# Reading a nanobody interface on CbpM, one substitution at a time

The target is CbpM, a chaperone modulatory protein from Alphaproteobacteria, and the sequence shown may be one domain of it. The binder is a nanobody. Both chains are numbered sequentially from their first residue, so binder positions may differ from standard antibody numbering.

Target sequence: MTDRYTEDQAVAAIARLTRTRITAFVEAEVVTPERSETGYMFRQIDLARMELLCELCEEFGLADDALGVVIGLIDQMHGLRGELRAVLAAIENEPAEVRARIAFALRAARNS
Starting binder sequence: EVQLVESGGGLVQAGGSLRLSCVASGIPLSLLYNAWYRQPPGNERDWVATILLRGTNYADSVKGRFTVSRDNAKNTLYLQMNSLEPEDTATYYCWDYFEQIWGQGTLVTVSS

Co-folded model of the target and the binder:
């Protein structure tokens, strides 16, 4: 798998993506590609992010300023999912007695 | 731990069909962006299909023959592959945008 993509490769890979859109996304700070001597270099995750941004613009009609808010909320959701995974992993490493106490507390919280 | 597990691959004659499944364990699949990729023998991993909130996108080589779908209740991503050709022979991988993880892959072999 190619580790980095040029602007030309990104535009070729994503039908709705143009150089003008890339510039707009970078200026709005909704995508942060690596900068090289010859221009932007995109990771596979950056391509996926730009494809998602294009859907938000085209299918949902989000203007540029709203786009930044939405993608920022998506990023926060990614962060929260990561924190939850870390907590769950930590709980799995605890003795059965501790896990049982946590499970009881969680049930109590849900029922209140 | 978070895992993606593909299944449904196998040997099929040209013109046949297969349905691949990808089940996520640990944390549910995102609702925003899931994808299928494939790696033909001795070649790089290529994008096949993407499913977003409302839309789907397909590589030109599979458009009209493959359909990606998602069952959020089962935490499962699907790829329906019809009219298979020998050029579709590859290991197929699912990918999750939020976790940035790949499954282990499922081999599809299309014989003439």
């Amino acid at each position: 798998m190619t580790d980095r993509y040029t602007e030309d490769q990104a535009v070729a890979a994503i039908a709705r993506l143009t150089r003008t859109r890339i510039t707009a996304f970078v200026e709005a700070e909704v995508v942060t590609p690596e900068r090289s001597e010859t221009g932007y270099m995109f990771r596979q995750i950056d391509l996926a992010r730009m494809e998602l941004l294009c859907e938000l613009c085209e299918e949902f009609g989000l203007a540029d300023d709203a786009l930044g808010v939405v993608i920022g909320l998506i990023d926060q959701m990614h962060g929260l999912r990561g924190e939850l995974r870390a907590v769950l992993a930590a709980i799995e490493n605890e003795p059965a007695e501790v896990r049982a106490r946590i499970a009881f507390a969680l049930r109590a919280a849900r029922n209140s | 731990e978070v895992q993606l597990v593909e299944s449904g691959g196998g040997l099929v004659q040209a013109g046949g069909s297969l349905r691949l499944s990808c089940v996520a364990s640990g944390i549910p699949l995102s609702l925003l962006y899931n994808a299928w990729y494939r790696q033909p023998p001795g070649n790089e991993r290529d994008w096949v299909a993407t499913i977003l909130l409302r839309g789907t996108n397909y590589a030109d080589s599979v458009k009209g023959r493959f359909t990606v779908s998602r069952d959020n209740a089962k935490n499962t991503l699907y790829l329906q592959m019809n009219s298979l050709e020998p050029e579709d022979t590859a290991t197929y991988y699912c990918w999750d945008y939020f976790e940035q993880i790949w499954g282990q892959g499922t081999l599809v072999t299309v014989s003439s």

The structures and the outcomes here are all computed predictions; no experiment has tested them.

The site lies mostly on target helices. Its greasy patch includes I45, A48, L52, I74 and M77. Around it sit acidic residues (E51, E55, E59) and basic ones (R49, R81, R85), with F60 towards one edge and M1, T2 and R16 in loops. The nanobody meets this surface with its three variable loops, CDR1, CDR2 and CDR3, and with part of its framework. Each design below is compared with the incumbent, the best design so far, which at first is the starting binder.

1. Take two CDR1 substitutions together, I27R + L32M. In the incumbent, binder I27 packs on the target's R85 and binder L32 packs on the target's I74. What happens when one greasy residue becomes charged and the other becomes a more flexible greasy one? Predicted binding is essentially unchanged, and the incumbent stays. R27 now sits near the target's R81, a like charge, and M32 holds no steady contact. Binder Y33 gains a hydrogen bond to the backbone of the target's A48, which may help offset these losses.

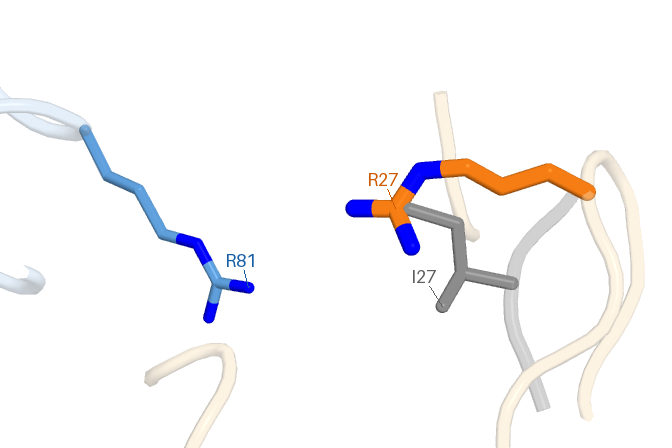
Close-up of I27R, with the old side chain in gray, the new one in orange and the target's R81 in blue. Throughout, dashed lines are the polar contacts of just the one model drawn; the text goes by what most predictions agree on, which may be fewer bonds.

2. Next comes L53N + Q100M. Binder L53, in CDR2, packs on the target's F60, and its backbone hydrogen-bonds to the target's E55. Binder Q100, in CDR3, packs on the target's I45. Does trading a greasy residue for a polar one, and a polar one for a greasy one, keep the balance? The predicted effect is strongly negative, so the incumbent stays. The model finds no reliable placement for this design, so its new contacts can't be read. Small, polar N53 is probably a poorer partner for F60, but the pair doesn't show which substitution does the harm.

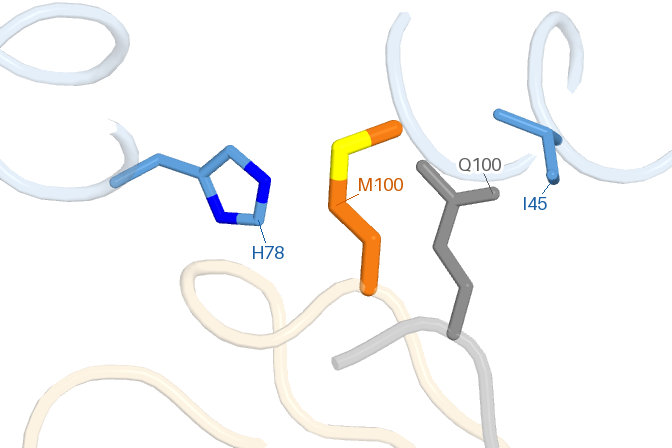
Close-up of Q100M beside the target's I45 and H78.

3. Consider Y33F + L52N. Binder Y33, in CDR1, packs on the target's A48 and E51 and hydrogen-bonds to E51. Binder L52, in CDR2, packs on the target's L52 and E55. How much depends on one hydroxyl and one greasy side chain? This design scores far below the incumbent, which is kept. Again no dependable pose emerges. F33 can't make the hydroxyl's hydrogen bond and N52 is less greasy, so either change could plausibly contribute.

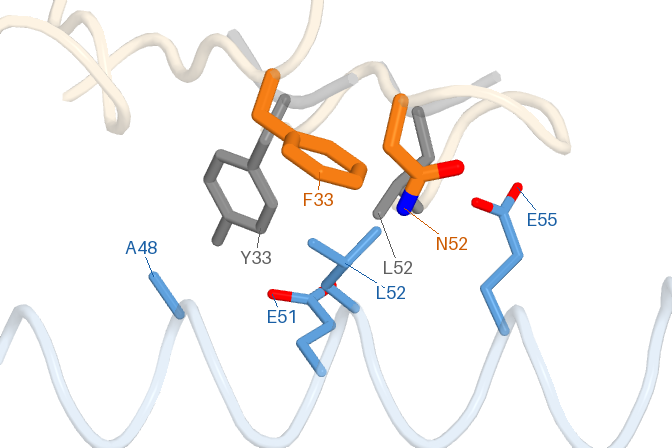
Close-up of Y33F and L52N laid onto the earlier design's pose, with the target's A48, E51, L52 and E55.

4. Now N34L + G55R. Binder N34, in CDR1, has no steady contact with the target, while the backbone of binder G55, in CDR2, hydrogen-bonds to the target's E55. Can a large, positively charged side chain find a place at position 55? It is predicted to be tolerated: the design ranks level with the incumbent, which stays. R55 forms salt bridges with the target's E55 and E59 but also lies near the like-charged R16, and the backbone bonds from binder positions 53 and 55 disappear. Gains and losses may roughly cancel. L34 still touches nothing steadily.

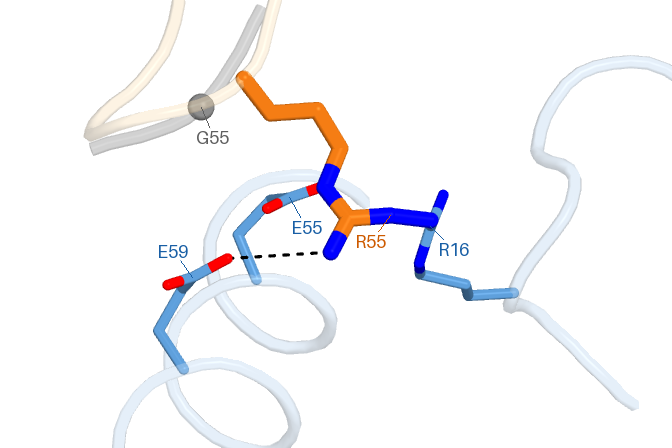
Close-up of G55R with the target's R16, E55 and E59.

5. A single substitution follows, Y97K in CDR3. Binder Y97 packs on the target's I45, A48 and R49 and hydrogen-bonds to R49. Could a long, charged chain do the same work as an aromatic ring? Predicted binding is greatly reduced, and the incumbent holds. The model offers no trustworthy pose to inspect. Lysine has no ring and brings positive charge close to the target's R49, which likely explains some of the loss.

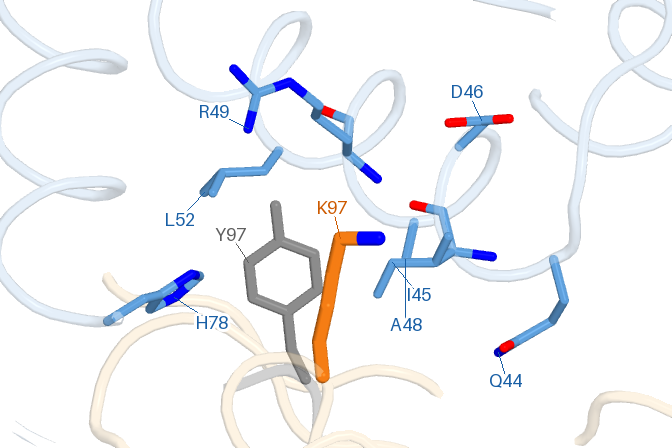
Close-up of Y97K laid onto the earlier design's pose, with the target's Q44, I45, D46, A48, R49, L52 and H78.

6. Another single substitution is L52K in CDR2. Binder L52 packs on the target's L52 and E55, with the target's E51 also close. Which matters more here, greasy contact or the chance to pair with acidic neighbors? The change is predicted to be very damaging, so the incumbent remains. There is no confident placement, and so no new contacts to report. The likely cost is a charged group where a greasy side chain had met the target's L52.

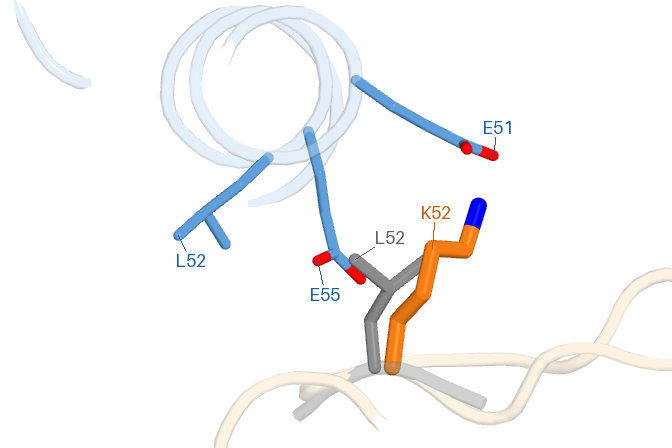
Close-up of L52K with the target's E51, L52 and E55.

7. Two neighbors in CDR3 change at once: E99D + Q100D. Binder E99 forms salt bridges with the target's R81 and R85 and packs on R85, and binder Q100 packs on the target's I45. What do a shorter acid and an added negative charge do? Predicted binding is improved, and this design becomes the incumbent. D99 keeps both salt bridges and the packing, and D100 still packs on I45. The contacts therefore don't explain the gain, and the credit can't be divided between the two.

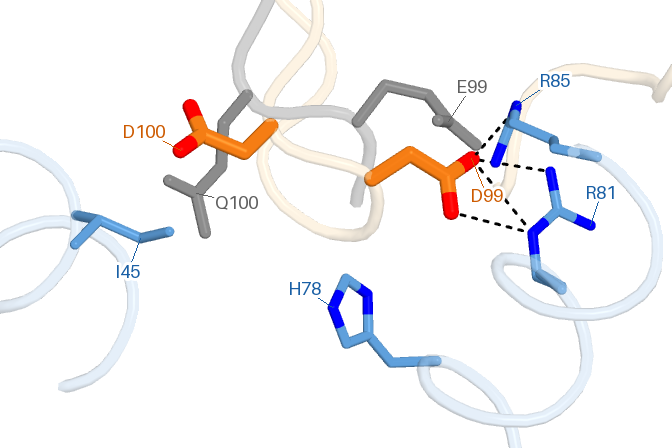
Close-up of E99D and Q100D with the target's I45, H78, R81 and R85.

8. In CDR1, try L32N + Y33G. Binder L32 packs on the target's I74, while Y33 packs on the target's A48 and E51 and hydrogen-bonds to E51. Can a polar residue and a bare glycine hold this part of the site? The design scores below the incumbent, which is retained. N32 gains a hydrogen bond to the target's H78, but G33 has no steady contact. Losing the whole tyrosine side chain is a plausible main cost, though the two changes aren't separated.

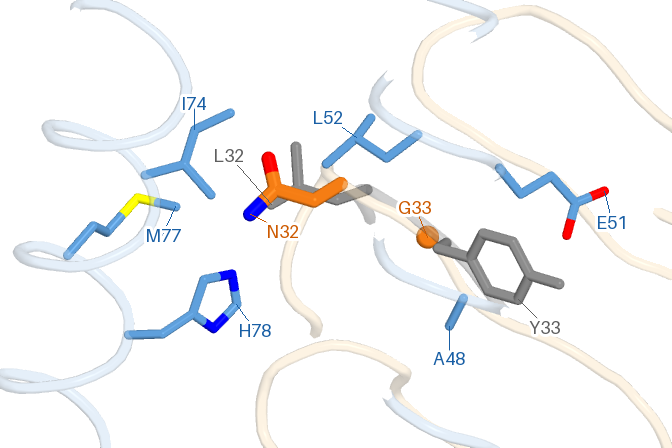
Close-up of L32N and Y33G with the target's A48, E51, L52, I74, M77 and H78.

9. What about Y97F + D99E, both in CDR3? Binder Y97 packs on the target's I45, A48 and R49 and hydrogen-bonds to R49; binder D99 packs on the target's R85 and forms salt bridges with R81 and R85. Is a ring without its hydroxyl enough, next to a longer acid? The pair is predicted to be damaging, and the incumbent stays. F97 keeps the packing but not the hydrogen bond, and E99 keeps the salt bridges but not the packing. Either loss may contribute.

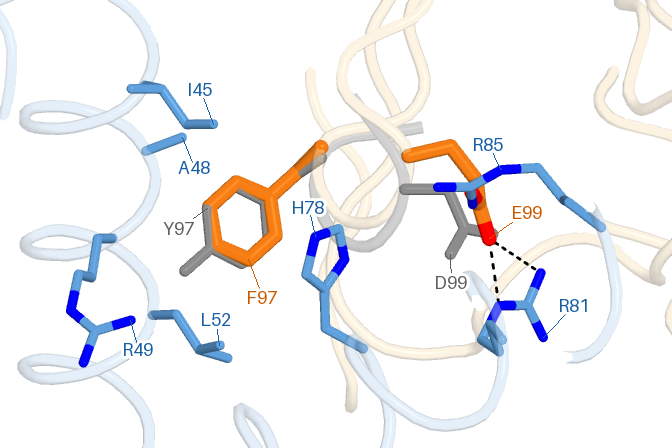
Close-up of Y97F and D99E with the target's I45, A48, R49, L52, H78, R81 and R85.

10. One CDR3 substitution comes alone, F98M. Binder F98 packs on the target's I74, M77, H78 and R81, and its backbone hydrogen-bonds to H78. Does this greasy pocket prefer a rigid ring or a flexible chain? Predicted binding is greatly improved, and the design becomes the incumbent. M98 makes the same contacts as F98. Elsewhere, binder L32 now packs on the target's L52, and binder E44 hydrogen-bonds to the backbone of the target's T2. Methionine's flexibility may give a better fit, but the contacts alone don't account for so large a gain.

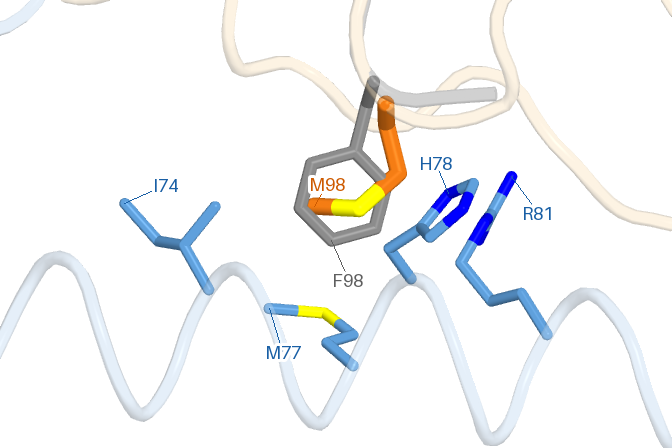
Close-up of F98M with the target's I74, M77, H78 and R81.

11. Consider Y33M + Y97E. Binder Y33 packs on the target's A48 and E51 and hydrogen-bonds to E51. Binder Y97 packs on the target's I45, A48, R49 and L52 and hydrogen-bonds to R49. Can a greasy chain and an acid replace two tyrosines? The design falls far below the incumbent, which stays. M33 keeps the packing but loses the hydrogen bond, while E97 only grazes I45 and A48. The loss of the ring's broad contact at position 97 is a likely contributor.

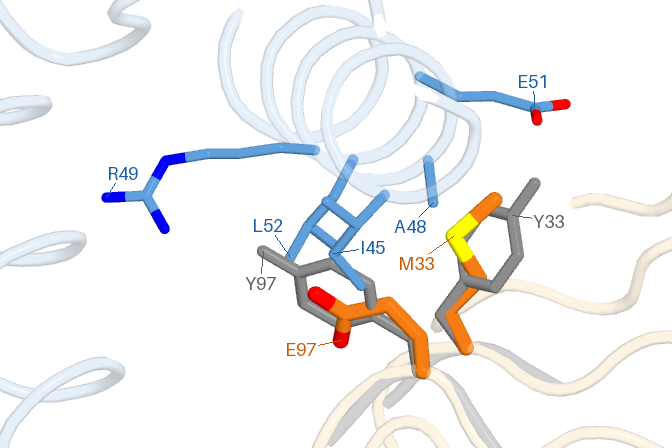
Close-up of Y33M and Y97E with the target's I45, A48, R49, E51 and L52.

12. Now Y97Q + M98F. Binder Y97 has the contacts just described, and binder M98 packs on the target's I74, M77, H78 and R81, with a backbone hydrogen bond to H78. Is an uncharged polar side chain a better stand-in for Y97, with phenylalanine beside it? Predicted binding is sharply reduced, and the incumbent is unmoved. Q97 packs only on A48, whereas F98 makes the same contacts as M98. The shrunken contact at position 97 probably matters, but the return to phenylalanine may add to the loss.

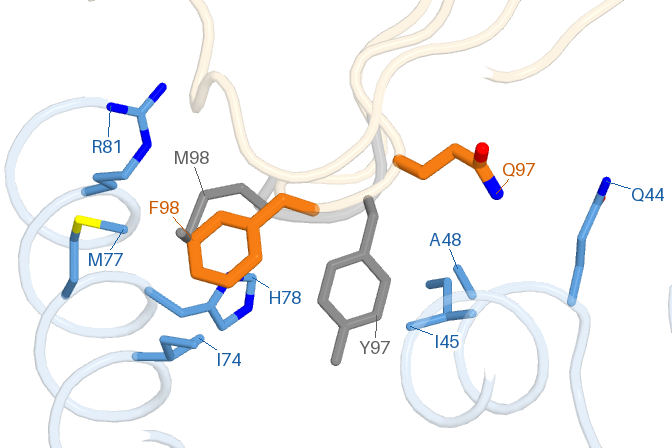
Close-up of Y97Q and M98F with the target's Q44, I45, A48, I74, M77, H78 and R81.

13. With Y33L + Y97G, the same two tyrosines change again. Binder Y33 packs on the target's A48 and E51 and hydrogen-bonds to E51; binder Y97 packs on I45, A48, R49 and L52 and hydrogen-bonds to R49. How does the site respond to leucine at one position and no side chain at the other? The predicted effect is strongly negative, so the incumbent stays. L33 packs only on A48, and G97 merely brushes I45. Both positions lose polar and greasy contact, which plausibly explains the drop.

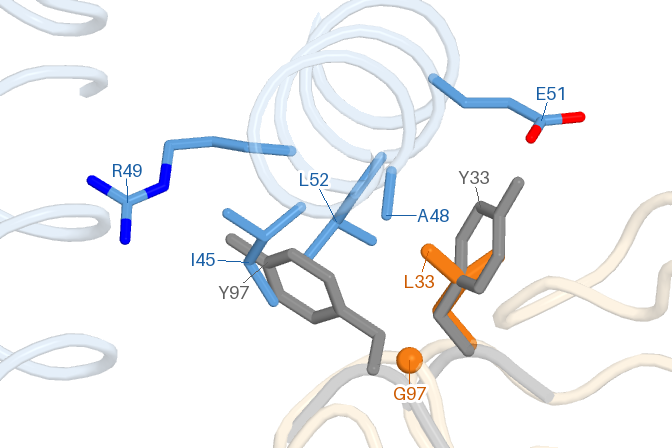
Close-up of Y33L and Y97G with the target's I45, A48, R49, E51 and L52.

14. P28M + L52K joins CDR1 to CDR2. The backbone of binder P28 hydrogen-bonds to the target's R81, and binder L52 packs on the target's E51, L52 and E55. With a different partner, does lysine suit position 52? The design is expected to bind less well than the incumbent, which is kept. M28 retains its backbone bond. K52 gains a salt bridge with E51 but no longer packs on the target's L52. The new charge pair seemingly doesn't repay the lost greasy contact, though M28 may also play a part.

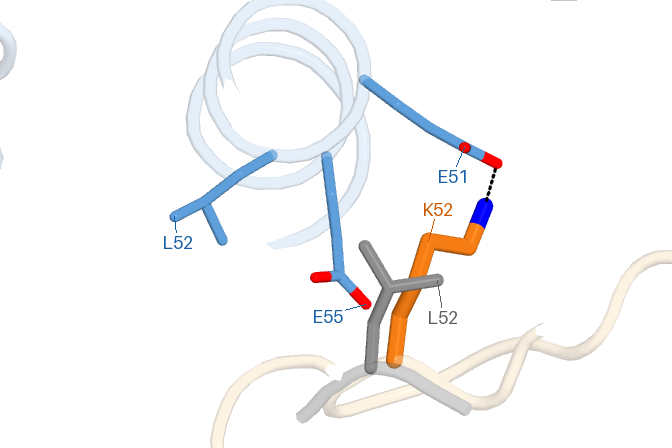
Close-up of L52K with the target's E51, L52 and E55.

15. Two CDR2 substitutions come next, T50K + R54Y. Binder T50 makes only slight contact with the target's E51. Binder R54 packs on the target's F60, its side chain hydrogen-bonds to the backbone of E59, and its own backbone bonds to E55. Do a new charge and a new ring strengthen this edge? Together they are predicted to hurt, and the incumbent remains. K50 forms a salt bridge with E51, and Y54 packs on E55, E59 and F60 but loses the bond to E59. That lost bond may count, as may binder W95's lost packing on the target's Q44.

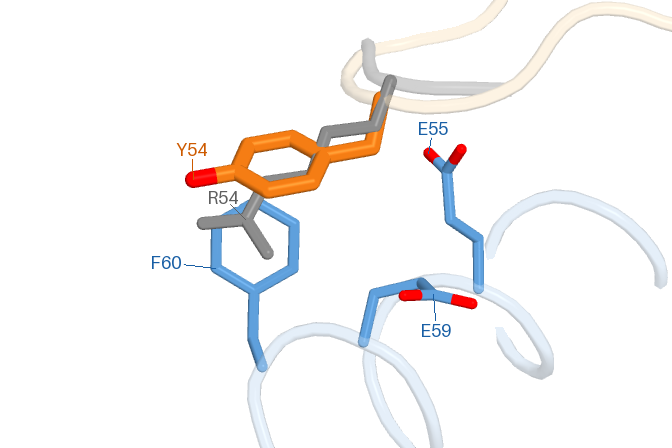
Close-up of R54Y with the target's E55, E59 and F60.

16. Back in CDR3, consider D99E + D100E. Binder D99 packs on the target's R85 and forms salt bridges with R81 and R85, and binder D100 packs on the target's I45. If charge is preserved, does length matter? Predicted binding is reduced, and the incumbent stays. E99 keeps both salt bridges but loses the packing on R85, and E100 still packs on I45. The longer acid may fit less well at position 99, though the pair can't prove it.

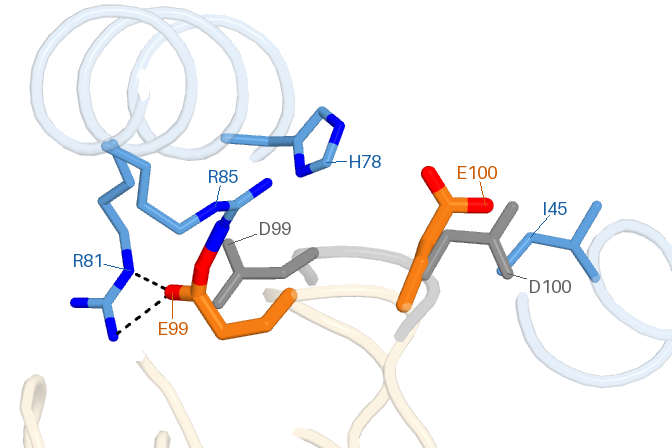
Close-up of D99E and D100E with the target's I45, H78, R81 and R85.

17. S30T + G55S adds a methyl group in CDR1 and a small polar side chain in CDR2. Binder S30 barely meets the target's R81, and the backbone of binder G55 hydrogen-bonds to the target's E55. Can such small additions matter? The design is predicted to be advantageous and becomes the incumbent. T30 packs on R81. S55 keeps the backbone bond, and its side chain adds hydrogen bonds to the target's R16 and E55. These extra contacts likely help, although binder Y37 and E44 lose some of theirs and the two substitutions aren't tested apart.

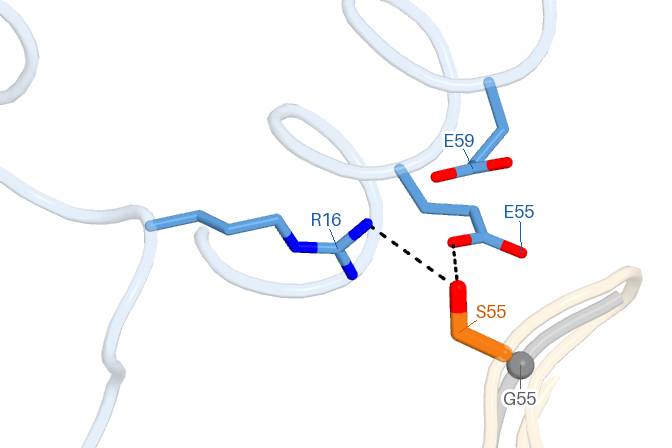
Close-up of G55S with the target's R16, E55 and E59.

That last incumbent is the best design overall. It carries S30T, G55S, F98M, E99D and Q100D, and its predicted binding is far better than the starting binder's.

Final binder sequence: EVQLVESGGGLVQAGGSLRLSCVASGIPLTLLYNAWYRQPPGNERDWVATILLRSTNYADSVKGRFTVSRDNAKNTLYLQMNSLEPEDTATYYCWDYMDDIWGQGTLVTVSS

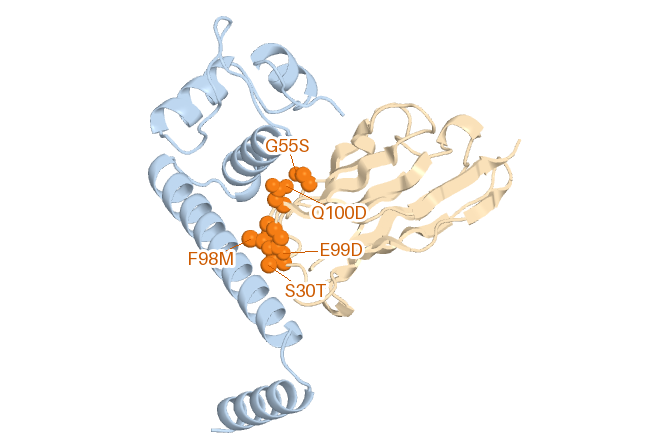
The whole final complex, with the target in pale blue, the binder in pale orange and the side chains that differ from the start as orange spheres.

What does this target want from a binder? The predictions favor a greasy, partly aromatic center with well-placed polar contacts around it. At position 97 they favor tyrosine, which packs across the target's I45, A48, R49 and L52 and bonds to R49. Lysine alone is heavily penalized there, and phenylalanine, glutamate, glutamine and glycine all appear in weaker designs, each alongside another change. Tyrosine also looks best at position 33, though every replacement there came with a partner.

Position 52 calls for a greasy side chain. Lysine fails there alone and again in a pair, even when it gains a salt bridge. Position 98 favors methionine over phenylalanine, the clearest single gain. At position 99 an acid faces the target's R81 and R85, and aspartate appears preferable to glutamate, although the two were never compared alone. At position 55, serine accompanies a gain and arginine is merely tolerated, again in pairs. Binder W95 packs on the target's Q44, I45 and A48, but no substitution tests it.

The predictions advise against putting charge into the greasy center, trimming its tyrosines, or assuming that a new salt bridge will pay for lost packing. They also show that similar contact patterns can score very differently, so contacts are a guide to the outcome and not a substitute for testing it.